# Editing a minibinder against an integral membrane protein

The target is an integral membrane protein from Actinomycetes, possibly just one domain of it.

Target sequence: MIFVALAALASPLVFPRSTPAPADAPAIIYWRPGCPFCMRLRATLGRTGRKAHWIDIWSDPDAAAAVRAVANGNETVPTVILAGVPHVNPDPLWLRRELAAA

Starting binder: MSLQELFDKVMEIGRRRFGPKMNPEKLHSSISLALFPDEKLSSEDRRRAVKHFLRLMARHEHGLSEEEVREMEREIDEVFDEWEREQRRQ

Structure prediction before any mutation:
Amino acid sequence: MIFVALAALASPLVFPRSTPAPADAPAIIYWRPGCPFCMRLRATLGRTGRKAHWIDIWSDPDAAAAVRAVANGNETVPTVILAGVPHVNPDPLWLRRELAAA
Amino acid sequence: MSLQELFDKVMEIGRRRFGPKMNPEKLHSSISLALFPDEKLSSEDRRRAVKHFLRLMARHEHGLSEEEVREMEREIDEVFDEWEREQRRQ
């Protein structure tokens, strides 16, 4: 019962997983399906995550190369580029504050 | 051709393709992330990273069509091909 209700609350209808970010979005967030840290980040950001452009690196080899360029050659996710500065696996509360202030 | 000259050529492509509304600081930082990583990166990964960042800017900030993006990517490939050839001679 409780798990079903929580799953419904996490659905795209209640908790949009991804929407097109505005053209001037302040952050790029690289993620992949099944990444626990990525899911934690998305949940913590909530609506502020709409201020970022979310890119699935498993579906985009060029995005994976971009992550390798900023994450010491690894495909480490979540990786965030905020105002041109890379942050590998940043603190979700810190990022929430940064996006809210942008 | 040095890595700095490669950077300059890629910057020129972006300036020309994105036009007068282009934000030069954003273009500079995006290309810098791809070309000057902290860790050694293969020529292929640098090329892919440049294409990735510029495609994002082209499609989402400057409204370039898919055809225009592919033309830009061809120019990027030509510059990288030239750079790689000269690295092999040296």

Every structure and outcome here is computed, and none comes from a binding measurement.

## 1. L33N and D38N

What's the predicted binding outcome of L33N with D38N? An improvement, making this candidate the baseline. On the binder's second helix, Leu33 rests against target Val70 and Pro86. Asn33 keeps the Val70 contact and adds a hydrogen bond to the target's Gly84 backbone. Binder loop residue 38 only grazes target Asn72 either way. The new bond may explain the gain, though the edits aren't tested separately.

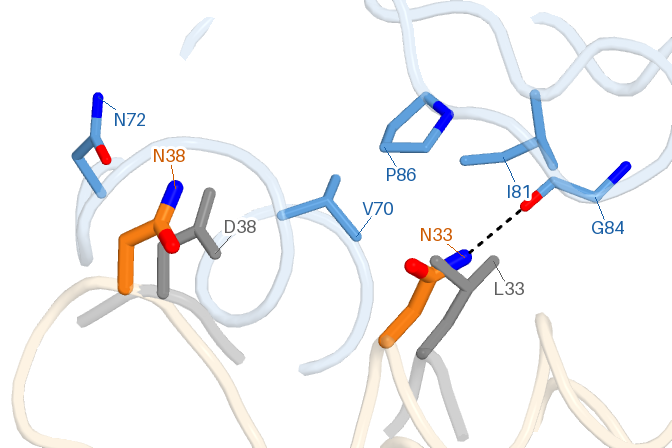
L33N and D38N near target Val70, Asn72, Gly84 and Pro86, with old side chains gray, new ones orange and target residues blue. In every panel, a dashed line is a polar contact in that particular model; the text follows the consensus of the predictions, so the two can differ.

## 2. H52W

Does H52W hurt predicted binding? Yes, badly, and the baseline stays. His52, on the binder's third helix, hydrogen-bonds to target Tyr30 and nestles against Asp62, Ala63 and Ala66. With tryptophan, the binder cannot be placed reliably. The larger ring probably neither fits this space nor reproduces the bond.

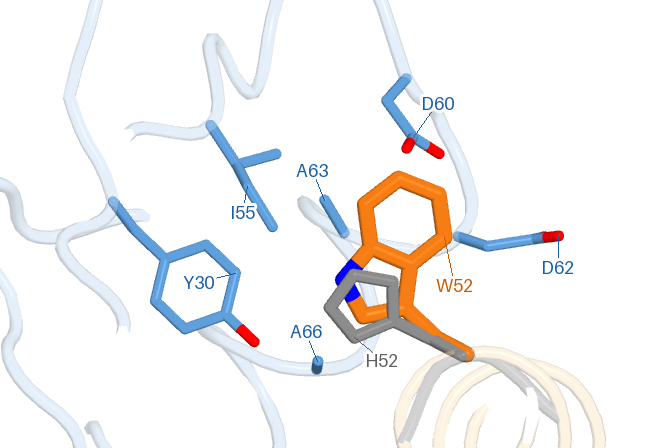
H52W laid onto the earlier pose, near target Tyr30, Asp62, Ala63 and Ala66.

## 3. S29A and A49P

Would you expect S29A with A49P to help the binder engage the target? No, the pair should severely hinder engagement, and is dropped. Binder Ser29 touches target Gly84, and binder Ala49 touches target Ala66, but the candidate has no convincing bound arrangement. Proline is the natural suspect, since it lacks the backbone NH needed within the third helix.

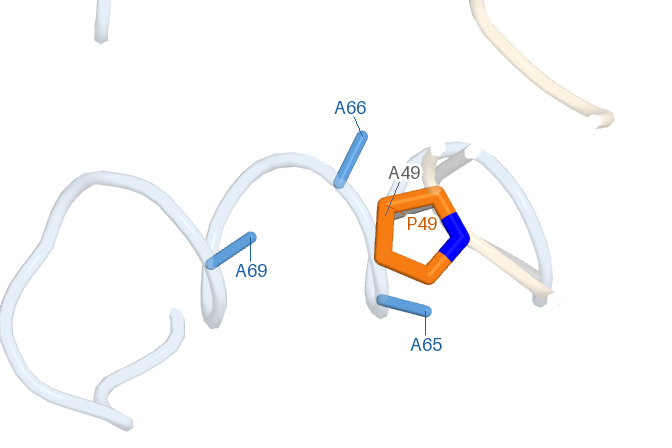
A49P beside target Ala65, Ala66 and Ala69.

## 4. L41E, H52Y and E61Y

Do L41E, H52Y and E61Y undermine the baseline's predicted binding? Yes, heavily, so none is kept. Binder loop residue Leu41 normally lies against target Arg68 and Ala69, while binder Glu61 has no steady partner. The candidate's position is uncertain. Charging that leucine site or enlarging binder His52 could each be responsible.

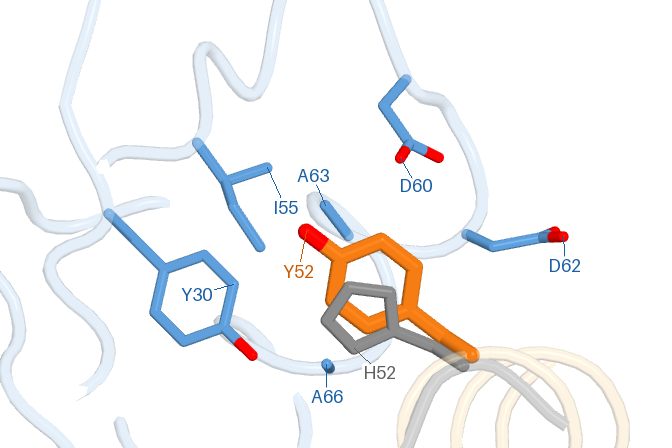
H52Y laid onto the earlier pose, near target Tyr30, Asp62 and Ala66.

## 5. S29A

What does S29A alone do to predicted binding? It brings a large improvement and sets a new baseline. Binder residue 29 touches target Gly84 before and after, while binder Pro37 and Glu39 loosen from target Ala69 and Asn72. These contacts don't explain the gain, though alanine may stabilize the second helix and spare a hydroxyl from burial. The result points to proline as candidate 3's problem.

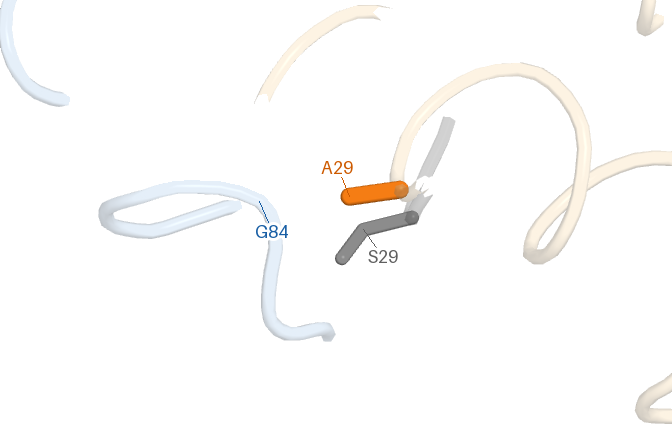
S29A beside target Gly84.

## 6. D45A

Does D45A hurt the binder's modelled binding? Yes, sharply, and it is discarded. Asp45, on the binder's third helix, touches target Ala65 and forms a salt bridge with target Arg68. Alanine cannot pair with that positive charge, which likely explains why no dependable complex emerges.

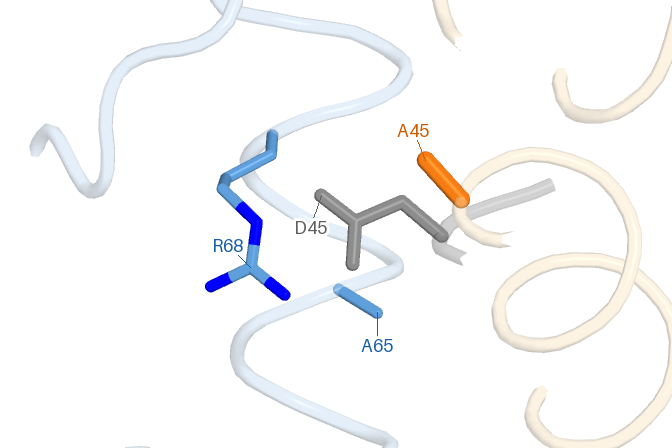
D45A near target Ala65 and Arg68.

## 7. W83Y

Would you expect W83Y to help engagement? No, it should hinder it greatly, so Trp83 stays. Neither side chain at this position on the binder's fourth helix makes steady target contact, leaving the loss unexplained by the interface. Perhaps tryptophan supports the binder's own fold.

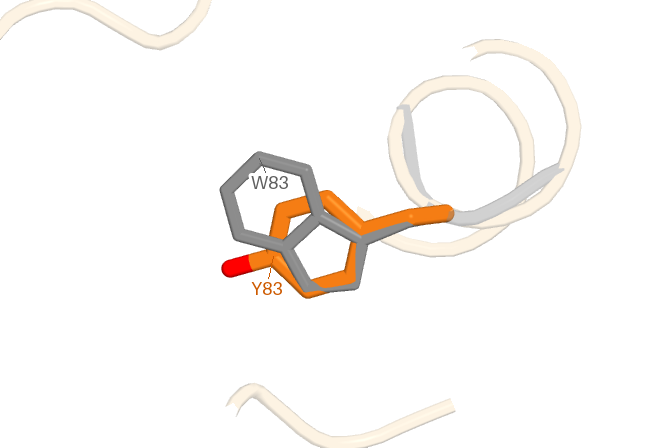
W83Y with the old binder laid onto the new pose and no target residue close enough to draw.

## 8. P37K, F80L and R89A

Do P37K, F80L and R89A undermine what the baseline does well? No, they are predicted to build on it, and all carry forward. Binder Pro37 only brushes target Ala69 and Val70, whereas Lys37 settles against Val70 and Pro86. Lysine's long hydrocarbon stem plausibly suits this nonpolar patch. Binder positions 80 and 89 make no lasting target contact, but could contribute indirectly.

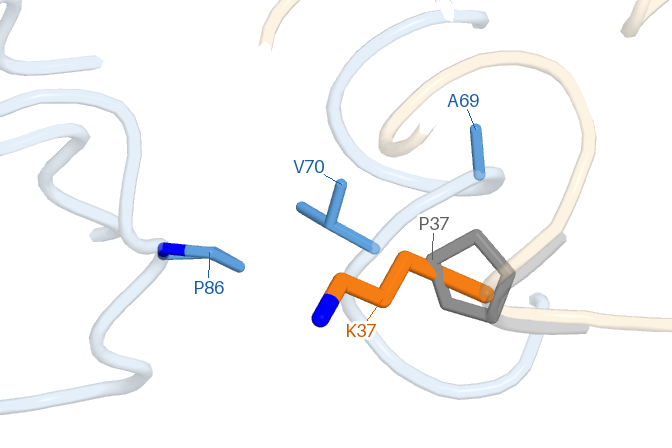
P37K near target Ala69, Val70 and Pro86.

## 9. N33W, F53Y, L56R and E61D

What's the predicted outcome of N33W, F53Y, L56R and E61D? A large reduction, so the baseline holds. The edits replace binder Asn33, which bonds to target Gly84, and binder Phe53 and Leu56, which cover target Ala66 and Ile55. Binder residue 61 stays negative, having sat near the like-charged target Asp24. No clear docking results. Added bulk or polarity on nonpolar surface could be the cause.

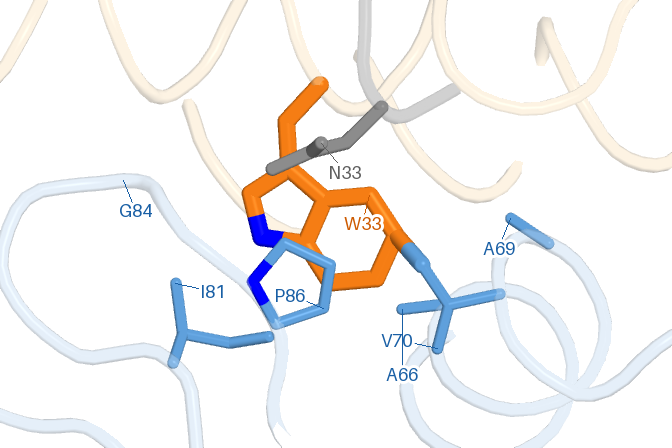
N33W near target Val70, Gly84 and Pro86.

## 10. A34W, L41P and D45S

Do A34W, L41P and D45S hurt predicted binding? Yes, greatly, and all are set aside. The binder no longer finds a reliable seat. Its Ala34 only skims target Ala69, and its Leu41 lies on target Arg68 and Ala69, so bulk or proline could disturb the fit. Serine also forfeits the Arg68 salt bridge, echoing candidate 6.

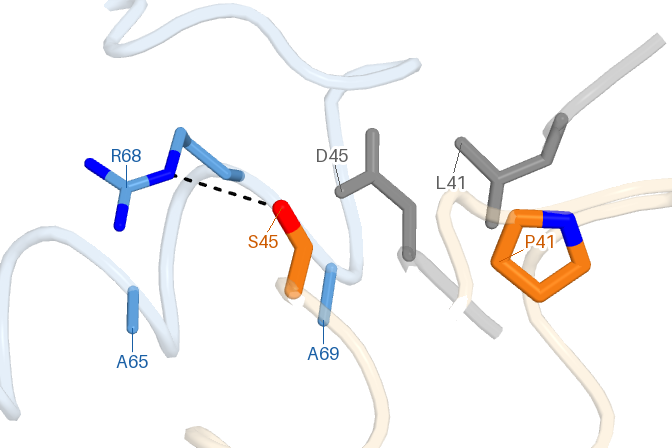
D45S and L41P near target Ala65, Arg68 and Ala69.

## 11. R48V, F53L and E61Q

Would you expect R48V, F53L and E61Q to help engagement? No, they should weaken it considerably, and the baseline stands. Binder Arg48 touches target Ala65 and forms a salt bridge with Asp62, while binder Phe53 covers target Ala66. Smaller side chains may leave gaps, outweighing any relief from neutralizing binder Glu61 near target Asp24. With the placement uncertain, the cause stays open.

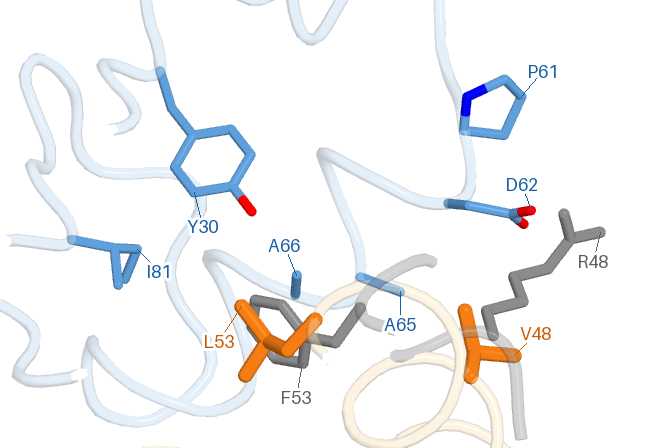
R48V and F53L near target Asp62, Ala65 and Ala66.

## 12. V10I, M22V, R46K and R48I

Do V10I, M22V, R46K and R48I undermine the baseline? No, predicted binding improves, and this becomes the baseline. Binder Ile48 still touches target Asp62 and Ala65 without the salt bridge, so that charge pair appears dispensable. The other edited positions make no steady target contact.

Elsewhere, binder His60 gains a backbone-to-backbone hydrogen bond with target Asp24, while binder Lys37, Asp45 and Ala49 ease away from target Pro86, Ala65 and Ala66, respectively. The binder may be sitting differently, but no single edit can take credit.

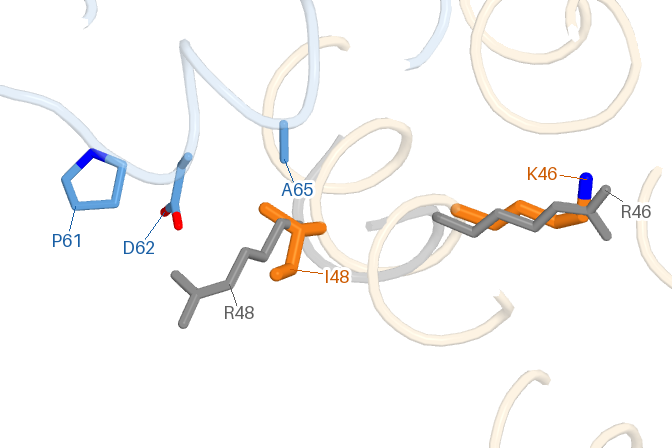
R48I and R46K with target Pro61, Asp62 and Ala65.

## 13. L41E, H52F, L56Q and H60Y

What's the computed outcome of L41E, H52F, L56Q and H60Y? A steep reduction, and nothing carries forward. Phenylalanine cannot make binder His52's hydrogen bond to target Tyr30. Binder Leu41, on target Arg68 and Ala69, and Leu56, on target Ile28 and Ile55, both turn polar. Binder His60, against target Ala21 and His53, grows. Any of these could explain the lack of a trustworthy complex.

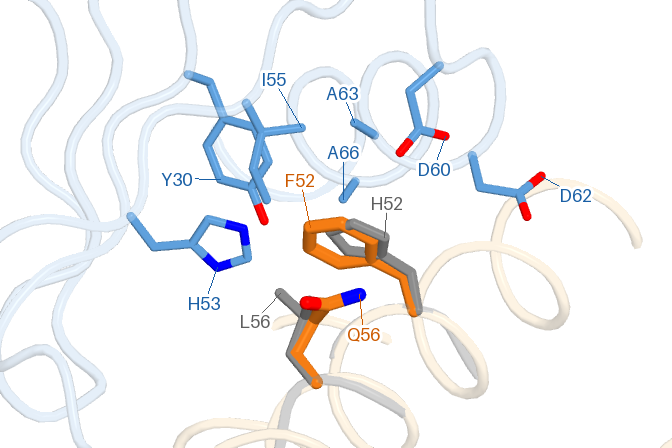
H52F and L56Q laid onto the earlier pose, near target Tyr30, His53 and Ile55.

## 14. A29L, N38E, I48R and F53L

Do A29L, N38E, I48R and F53L hurt predicted binding? Yes, so the baseline stays, despite several added contacts. On the binder, Leu29 still touches target Gly84, Glu38 meets target Ala69 and bonds to Asn72's backbone, and Arg48 restores the bridge to target Asp62. However, binder Leu53 leaves target Ala66 and only grazes Ile28 and Tyr30, and binder His60 loses its bond to target Asp24. Those losses may outweigh the additions.

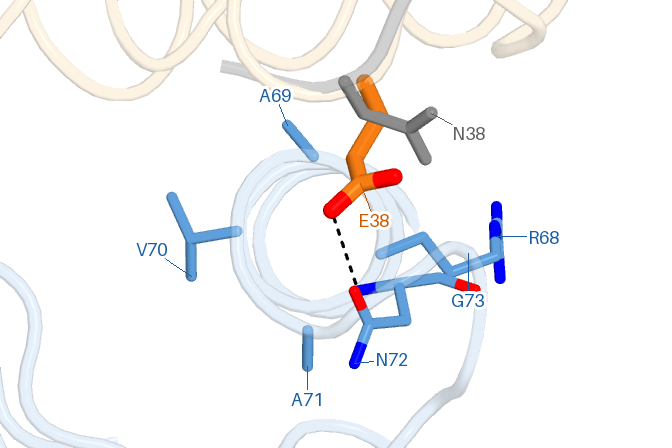
N38E near target Arg68, Ala69 and Asn72.

## 15. H52F and F53Y

Would you expect H52F with F53Y to help engagement? No, they should hinder it severely, and both are dropped. The binder's location becomes unclear. Its residue 52 loses the ring nitrogens that can bond to target Tyr30, while its residue 53 gains a hydroxyl near the nonpolar target Ala66. Preserving aromatic rings seems insufficient.

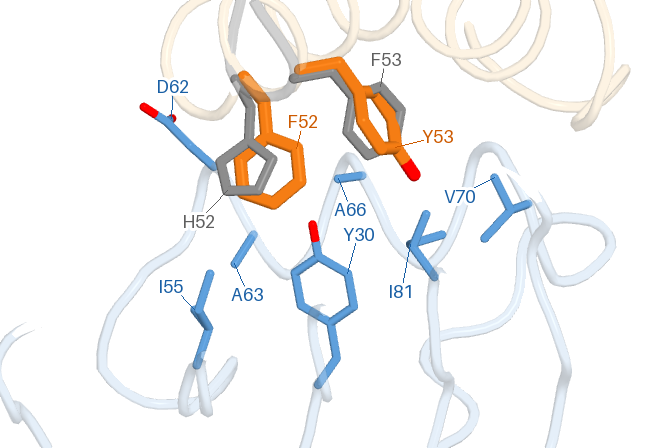
H52F and F53Y laid onto the earlier pose, near target Tyr30, Asp62 and Ala66.

## 16. A49T and F53V

Do A49T and F53V undermine the baseline's modelled binding? Yes, substantially, and neither is kept. Binder Ala49 lightly touches target Ala65, Ala66 and Ala69, and binder Phe53 rests on Ala66. The candidate yields no credible docking. Both replacements branch near the backbone, which helices tend to disfavor, and valine probably lacks phenylalanine's reach.

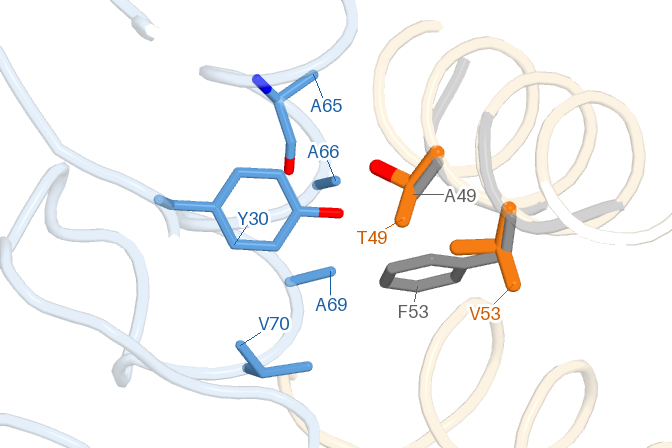
A49T and F53V laid onto the earlier pose, near target Ala65, Ala66 and Ala69.

## 17. N33V, L41E, I48V and E61D

What's the predicted outcome of N33V, L41E, I48V and E61D? A large reduction, leaving the baseline in place. Valine cannot supply binder Asn33's hydrogen bond to target Gly84. Binder Leu41 turns charged beside target Arg68 and Ala69, and binder Ile48 shrinks beside target Asp62 and Ala65. Binder Glu61 hardly reaches target Asp24 to begin with. The placement is too uncertain to single out a cause.

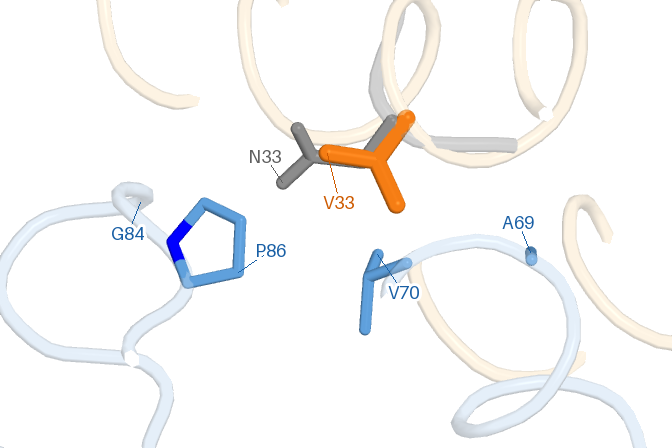
N33V laid onto the earlier pose, near target Val70, Gly84 and Pro86.

## What this target wants

Candidate 12 is the overall best, with a confidently modelled interface and far better predicted binding than the start. It carries V10I, M22V, S29A, L33N, P37K, D38N, R46K, R48I, F80L and R89A.

Final binder: MSLQELFDKIMEIGRRRFGPKVNPEKLHASISNALFKNEKLSSEDKRIAVKHFLRLMARHEHGLSEEEVREMEREIDEVLDEWEREQRAQ

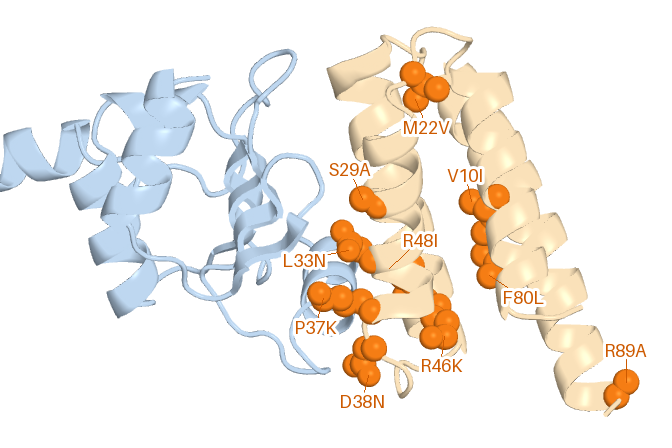
The final complex, with the target pale blue, the binder pale orange and side chains changed from the start as orange spheres.

The predictions most directly favor three binder residues, each tested by a lone edit: a small Ala29 against target Gly84, a negative Asp45 facing target Arg68, and His52 bonding to target Tyr30.

Grouped edits give weaker support for the rest. The favored binder offers Asn33 as a hydrogen-bond partner for the target's Gly84 backbone, Lys37 along target Val70, and His60 beside target Ala21, Asp24 and His53. Its nonpolar contacts come from Leu41 on target Arg68 and Ala69, Ile48 on target Asp62 and Ala65, Phe53 on target Ala66, and Leu56 on target Ile28 and Ile55.

On the binder, the predictions argue against bigger rings at 52, neutralizing 45, proline at 49 and, more tentatively, replacing Phe53 or making 41 and 56 polar. They also favor keeping Trp83, even though it makes no steady contact with the target.